Substitutions in a minibinder directed at a Streptomyces DUF1330 protein

The target was a DUF1330 domain-containing protein from Streptomyces, with the sequence: MAVTYLMLARLPEGGLDAFDAYEGAVLPLLAEYGGHLERRLRTLDDQVEAHLITFPTSEDLAAYRADPRRSAAAPLLESSGAAVELLAVRDV

Its site was mostly helical, with contributions from strands. The starting binder was a 66-residue minibinder: MTEEELEKARGYVKFIRENPDDPDSRIKVKALMQIMKKNAEGLSDEELRLNKAFIILSDRLGMKYF

The predicted pose of the binder on its target:
Amino acid sequence: MAVTYLMLARLPEGGLDAFDAYEGAVLPLLAEYGGHLERRLRTLDDQVEAHLITFPTSEDLAAYRADPRRSAAAPLLESSGAAVELLAVRDV
Amino acid sequence: MTEEELEKARGYVKFIRENPDDPDSRIKVKALMQIMKKNAEGLSDEELRLNKAFIILSDRLGMKYF
């Protein structure tokens, strides 16, 4: 059964360029794990970004998270200062 | 990874697992992150385990790299 996640990232002032570089490196990897970026939204003030992401199983998410290419990009996320939350969600 | 990096990564993982509440564990997660940034492909089985440990341990400390 497919699983759905909501990622929320709070972006401090000045972090957007590094955050964008991080996302450019990691979002393309979703498809290799059957993941889909259903929606990508950023607040008009650029302070929050949200992703609605689906995977075939929670194990696919775990594999995506553990991909070494994501770990290699982690310094970009660290440099952005973004605070990230990942929430398992369902339709209501 | 070089042999020096492997020894450091092994030590950082051990420390973080054994001392999750020590403030030095967050410092060691960041040190481990710098080791992981060096490559994305061709990792040995041990290097893959260390990478997975980095993800799991950073998450447990609230340092989420998603």

Much of the site lay between target Arg65 and Glu78, where alanines and prolines sit among charged side chains. It also included the hydrophobic target residues Met7, Ile53, Leu61, Val84 and Leu86. All structures were predicted, and every effect described rests on a computed assessment of the interface, not on a measurement. Each mutant was made from, and compared with, the best design so far, called the parent.

The first mutant combined Met33 to Leu in helix 2 with Glu41 to Ser and Tyr65 to Trp in loops. Met33 had rested on target Ala74, Pro75 and Glu78, and Glu41 had grazed target Arg69. Tyr65 had lain against target Ala74 and Leu77, with a hydrogen bond to Glu78 and a backbone hydrogen bond to Arg70. The mutant scored far below the parent and could not be placed reliably. Tryptophan may have been too bulky, although its effect was not isolated.

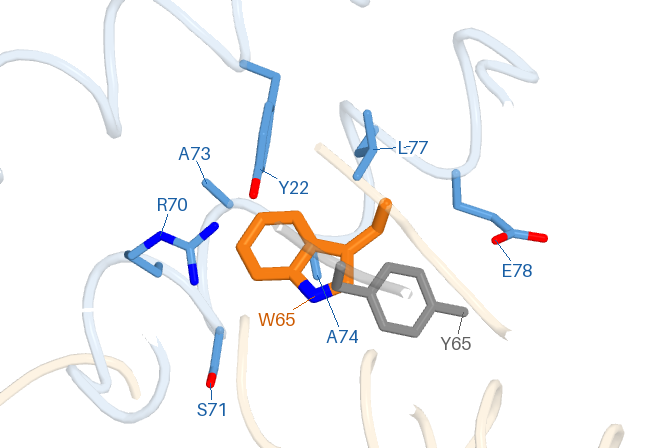
Tyr65 to Trp is overlaid on the parent's pose, with the old side chain gray, the new one orange, and target residues including Ala74, Leu77 and Glu78 blue. In every panel, a dashed line is a polar contact in that particular model; the text goes by what most predictions agree on, which may be fewer bonds.

Lys30 to Tyr replaced a helix 2 residue that formed a salt bridge with target Glu78. The calculation strongly disfavored it. No dependable binding geometry emerged, plausibly because a neutral ring cannot supply the charge that paired with the glutamate.

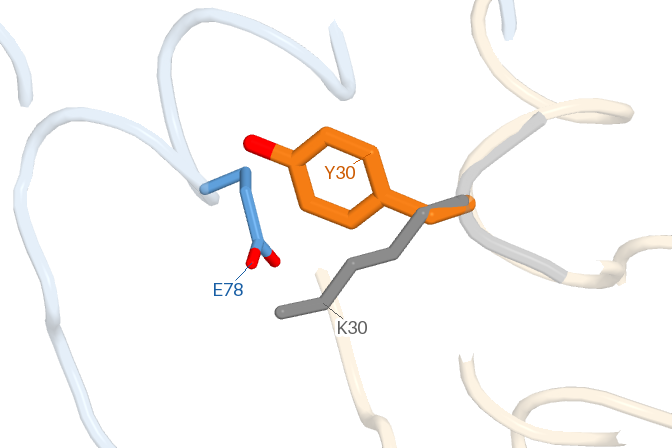
Lys30 to Tyr is overlaid on the parent's pose beside target Glu78.

Phe66 to Tyr altered the binder's C-terminal residue, which nestled among target Met7, Ile53, Leu61, Tyr64, Arg65, Val84 and Leu86 and made a backbone hydrogen bond to Tyr22. This mutant scored below the parent, and its placement was uncertain. The added hydroxyl was probably costly to bury in so nonpolar a pocket.

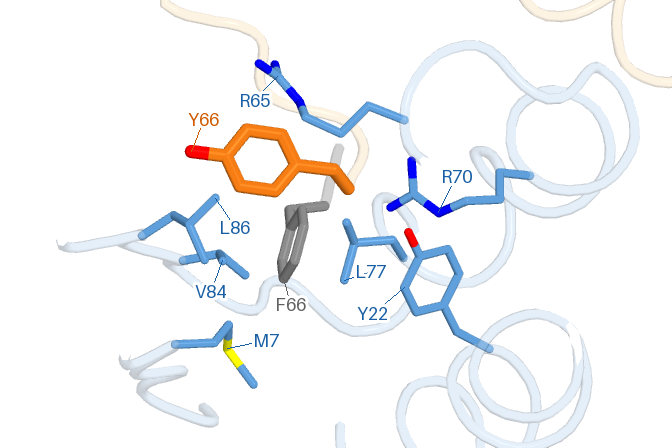
Phe66 to Tyr is shown with target Met7, Tyr22, Val84 and Leu86.

Phe66 to Ile put a branched aliphatic side chain in place of the same pocket-filling ring. A much weaker binder was expected, with no well-defined complex. Hydrophobicity alone seemed insufficient, since isoleucine lacks the reach and flat face of phenylalanine.

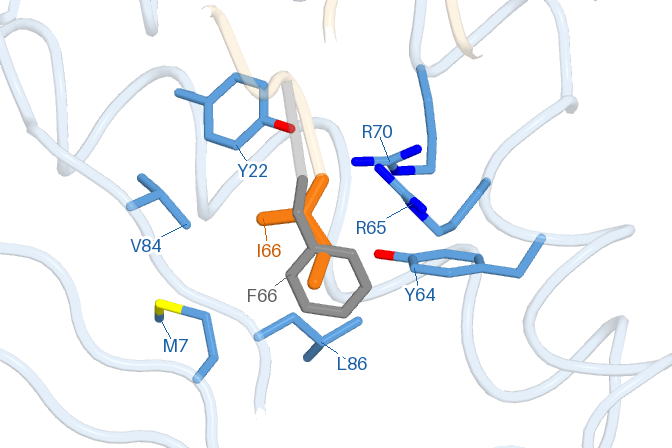
Phe66 to Ile is shown with target Met7, Tyr64, Val84 and Leu86.

Met36 to Arg in helix 2, Ala40 to Tyr in the following loop and Ile55 to Val in helix 3 came together. The original residues had touched target Ser71, Arg69 and Arg65, respectively. The combination was heavily disfavored and gave no trustworthy pose. Added positive charge or bulk near the target's arginines may have been responsible.

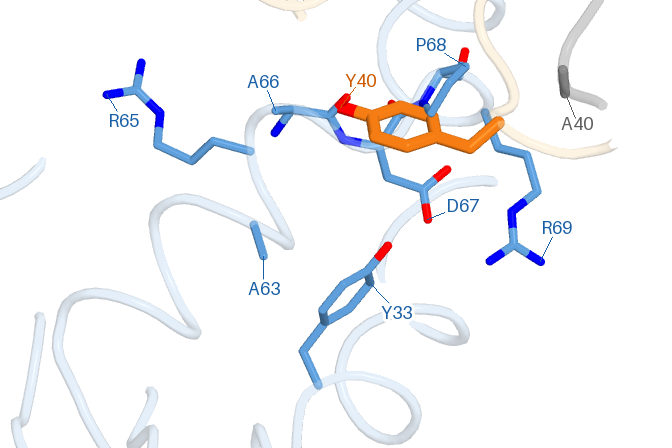
Ala40 to Tyr is overlaid on the parent's pose near target Asp67, Pro68 and Arg69.

Leu48 to Val and Asn51 to Thr, both in helix 3, were combined with Phe66 to Tyr at the pocket. Leu48 had only brushed target Pro68, whereas Asn51 had leaned on it and hydrogen-bonded to target Ser71 and the Ala66 backbone. The mutant scored far below the parent, leaving its contacts unresolved. Because Phe66 to Tyr alone had cost less, the helix substitutions probably added harm, perhaps because threonine could not reach both hydrogen-bond partners.

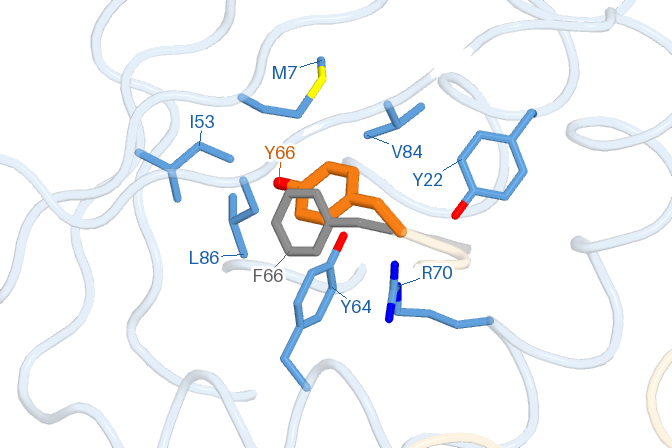
Phe66 to Tyr is shown with target Met7, Ile53, Tyr64 and Leu86.

Lys64 to Phe and Tyr65 to Asp changed the binder's tail. Lys64 had lightly touched target Leu77 and Val84, and Tyr65 had covered target Ala74 and Leu77. The calculation strongly disfavored the pair and settled on no reliable arrangement. Aspartate would remove a packing ring and bring negative charge near target Glu78, a likely but unisolated cause.

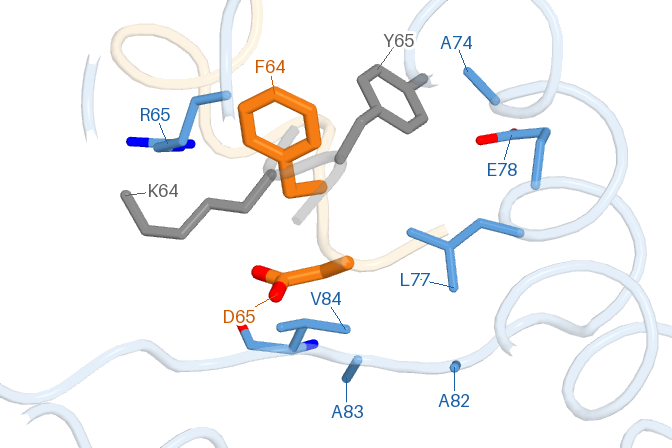
Tyr65 to Asp and Lys64 to Phe are overlaid on the parent's pose near target Leu77, Glu78 and Val84.

Lys37 to Val in helix 2 accompanied Asn39 to Tyr and Glu41 to Gln in the adjoining loop. Lys37 had lain against target Pro75, while the other two had skimmed target Pro68 and Arg69, respectively. This mutant was expected to bind far more weakly. Its pose was uncertain, and the modest original contacts did not explain so large an effect.

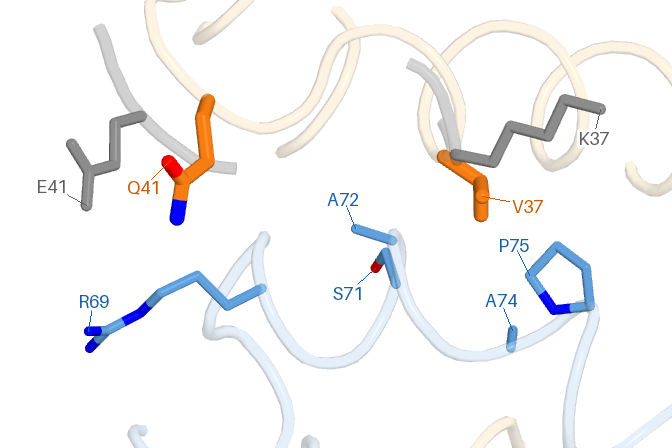
Lys37 to Val and Glu41 to Gln are shown with target Arg69, Ala72 and Pro75.

Asn51 to Asp changed only the amide that bonded to target Ser71 and the Ala66 backbone. It scored far below the parent, with no credible placement. Aspartate is similar in shape but is charged and cannot donate a side-chain hydrogen bond, suggesting a need for a neutral donor here.

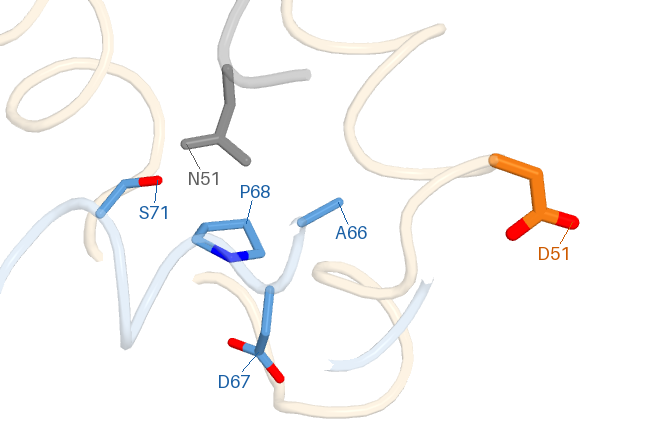
Asn51 to Asp is overlaid on the parent's pose near target Ala66, Asp67 and Ser71.

Lys37 to Ala and Ile55 to Val shortened side chains that had touched target Pro75 and Arg65, respectively. The pair was favored by the calculation and became the parent. Ala37 met target Ala72 as well as Pro75, and Val55 stayed against target Arg65. Binder Tyr65 gained a backbone hydrogen bond to target Tyr22, while binder Ala40 lost contact with target Arg69. Smaller side chains may have allowed better seating, although neither substitution could be credited alone.

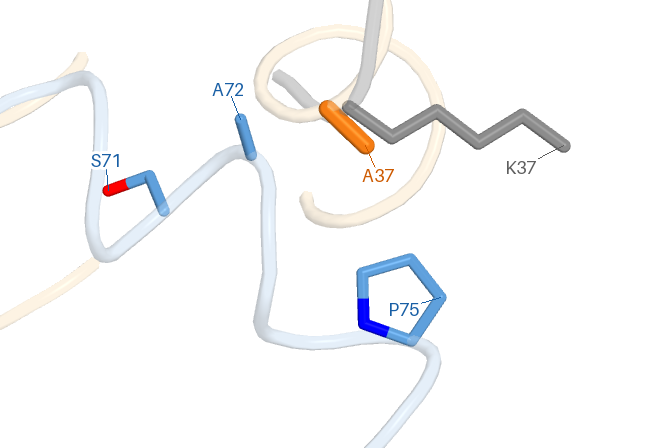
Lys37 to Ala is shown with target Ser71, Ala72 and Pro75.

Ala37 to Lys, a reversion, was joined by Lys64 to Ile and Tyr65 to Phe. In the parent, Ala37 touched target Ala72 and Pro75, Lys64 rested on target Val84, and Tyr65 covered target Ala74 and Leu77 while bonding to Tyr22, Arg70 and Glu78. The mutant scored above the parent, and all three substitutions were carried forward. Lys37 contacted target Pro75, Ile64 remained on target Val84, and binder Met36 and Ala40 regained target Ser71 and Arg69. Phe65 kept the ring packing and the backbone bond to target Arg70 but lost the other hydrogen bonds. The hydroxyl thus appeared dispensable, and isoleucine may have suited the nonpolar valine better than lysine did.

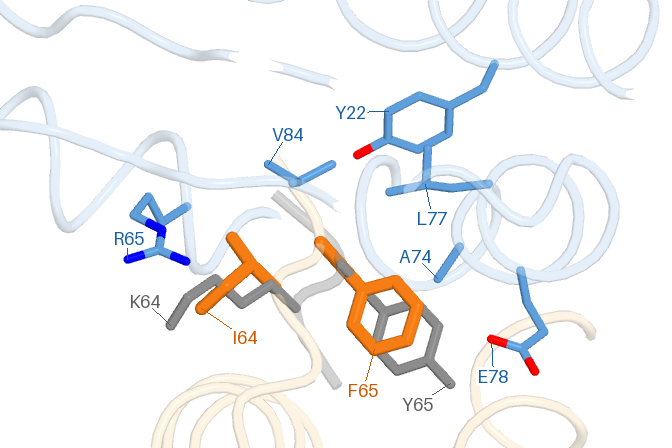
Tyr65 to Phe and Lys64 to Ile are shown with target Ala74, Leu77, Glu78 and Val84.

Lys37 to Arg, Leu43 to Pro and Phe66 to Asp replaced residues that contacted target Pro75, Pro68 and the hydrophobic pocket, respectively. A far weaker binder was predicted, and no convincing complex formed. Burying a carboxylate in the pocket was the likeliest problem, given that milder changes there had been disfavored.

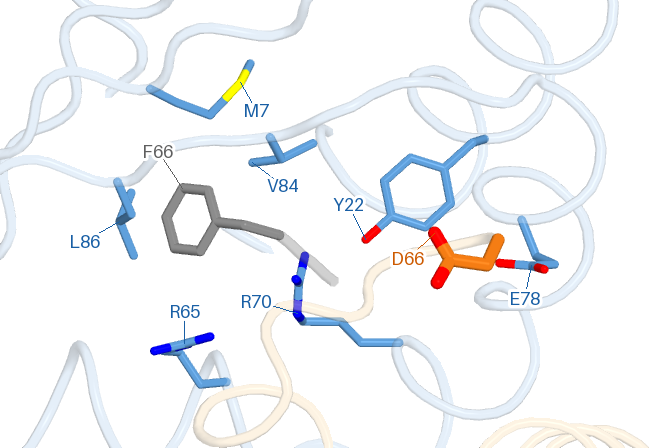
Phe66 to Asp is overlaid on the parent's pose near target Met7, Val84 and Leu86.

Ala40 to Leu, Asn51 to Phe and Asp59 to Tyr were made together. Ala40 had touched target Arg69, Asn51 had bonded to target Ala66 and Ser71, and Asp59 in helix 3 had formed a salt bridge with target Arg65. The mutant was strongly disfavored and could not be positioned with confidence. Trading both polar helix residues for rings probably removed interactions that oriented the binder.

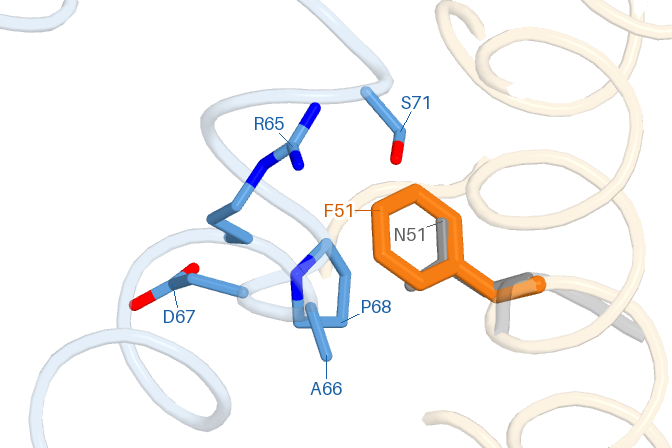
Asn51 to Phe is overlaid on the parent's pose near target Ala66, Pro68 and Ser71.

Leu32 to Phe altered a helix 2 residue with no persistent target contact. It scored far above the parent and took its place. Phe32 also made no consistent contact, but binder Met36 and Leu48 now met target Pro68, and binder Lys52 reached target Ala66. Packing was lost between binder Asn51 and target Pro68, and between binder Phe54 and target Ser71 and Ala74. The ring may have adjusted how the binder's helices fit together, although the contacts alone did not explain the size of the gain.

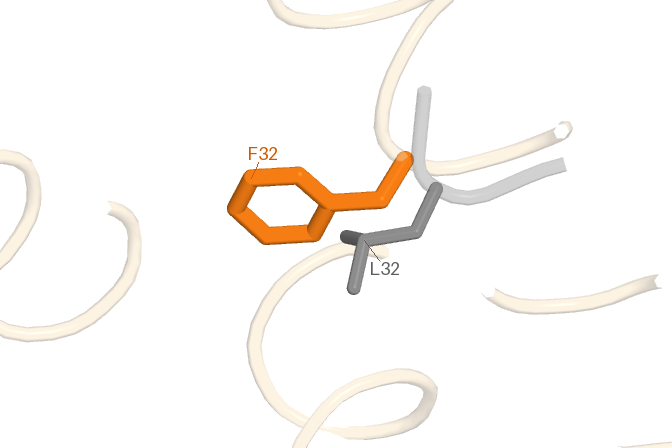
Leu32 to Phe is shown, with no target residue close enough to be drawn.

Ala40 to Pro and Glu41 to Lys in the loop were combined with Ile56 to Glu in helix 3. Ala40 had rested on target Arg69, Glu41 had grazed it, and Ile56 had no regular target partner. The mutant scored about level with the parent, which was retained. Pro40 skimmed target Pro68, Arg69 and Ala72, and neither new charged residue engaged the target consistently, probably explaining the tolerance.

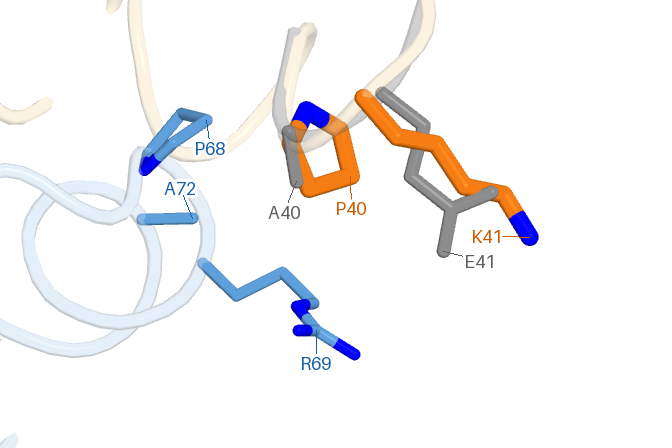
Ala40 to Pro and Glu41 to Lys are shown with target Pro68, Arg69 and Ala72.

Lys30 to Arg and Leu43 to Glu changed the salt-bridge partner of target Glu78 and a loop residue lying on target Pro68. The calculation heavily disfavored this pair. Arg30 preserved the salt bridge but not the lysine's packing against the glutamate, and Glu43 made no lasting contact. Losing nonpolar cover over the proline was a plausible cause, though the arginine may have contributed.

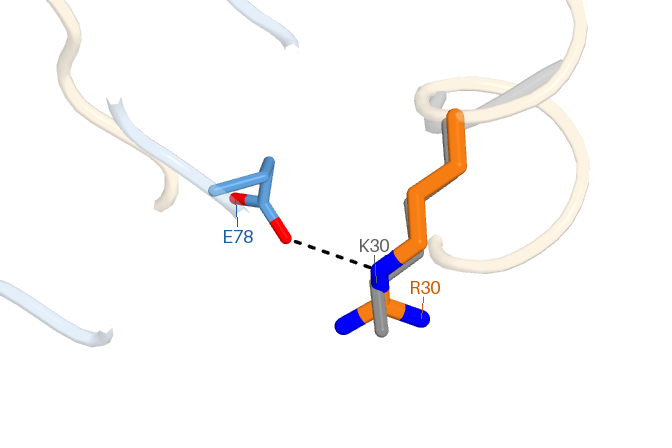
Lys30 to Arg is shown with target Glu78.

Met33 to Tyr and Val55 to Gln replaced one residue lying on target Ala74 and Pro75 and another lying on target Arg65. The mutant scored far below the parent and lacked a reliable pose. Either a rigid ring in place of flexible methionine or a polar amide in place of valine could have disturbed the packing.

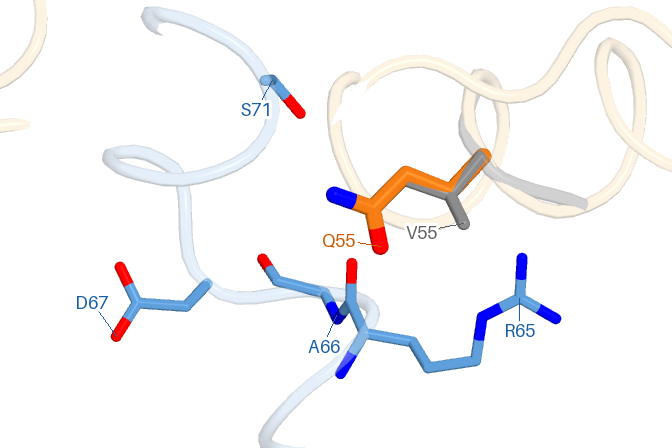
Val55 to Gln is overlaid on the parent's pose near target Arg65, Ala66 and Ser71.

Val55 to Glu, made alone, put an acid where valine had pressed against target Arg65. Much weaker binding was expected, and the geometry was unresolved. Although glutamate can pair with arginine, this position appeared to need nonpolar packing, as isoleucine and valine had provided.

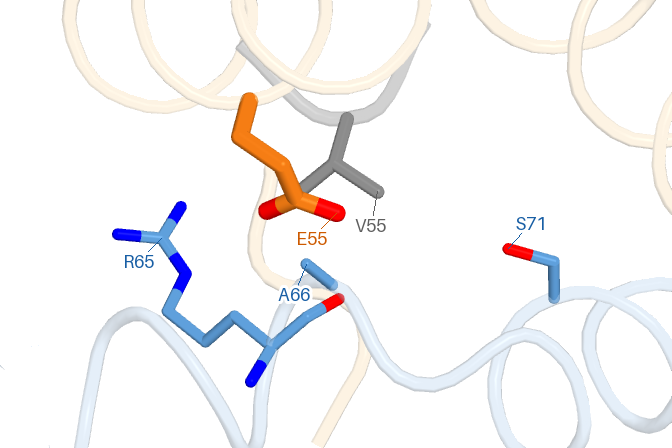
Val55 to Glu is shown with target Arg65, Ala66 and Ser71.

Ala40 to Pro and Gly42 to Asn changed the loop, where Ala40 touched target Arg69 and Gly42 had no stable target contact. The calculation neither favored nor disfavored the pair, so the parent was kept. Pro40 again brushed target Pro68, Arg69 and Ala72, and Asn42 found no regular partner, consistent with a peripheral role for both.

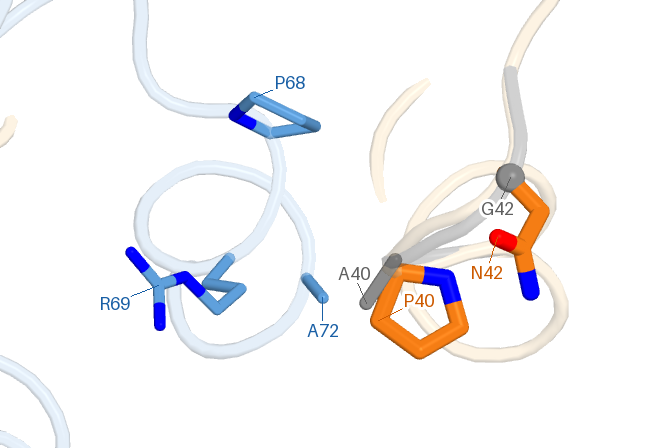
Ala40 to Pro and Gly42 to Asn are shown with target Pro68, Arg69 and Ala72.

The best design overall carried Leu32 to Phe, Ile55 to Val, Lys64 to Ile and Tyr65 to Phe. It scored far above the starting binder, and its interface was predicted with confidence. Its sequence was: MTEEELEKARGYVKFIRENPDDPDSRIKVKAFMQIMKKNAEGLSDEELRLNKAFVILSDRLGMIFF

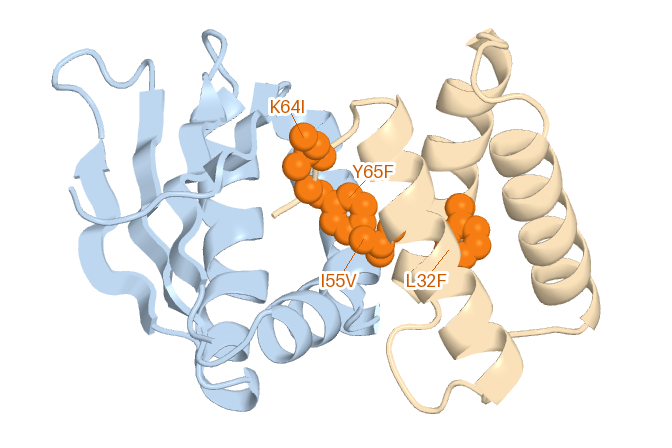
The final complex is shown with the target pale blue, the binder pale orange, and side chains that differ from the start as orange spheres.

Taken together, the predictions favored a hydrophobic binder tail, with Phe66 in the pocket around target Met7, Ile53, Leu61 and Leu86, Phe65 against target Ala74, and Ile64 on target Val84. They favored keeping binder Lys30 opposite target Glu78, the neutral amide of Asn51 between target Ala66 and Ser71, and a compact nonpolar residue at binder position 55 against target Arg65. Phenylalanine at binder position 32 was strongly preferred, apparently through an indirect effect. Support for binder Met33 and Leu43 on the target's prolines, and for the Asp59 salt bridge, was less direct because these were changed only in combinations.

The predictions argued against a hydroxyl, a charge or a smaller aliphatic side chain at binder position 66, an acid at 51 or 55, and tyrosine in place of the positive charge at 30. Binder loop positions 40 to 42 accepted some variation without benefit, including proline at 40, whereas bulkier residues at 40 appeared only in disfavored combinations.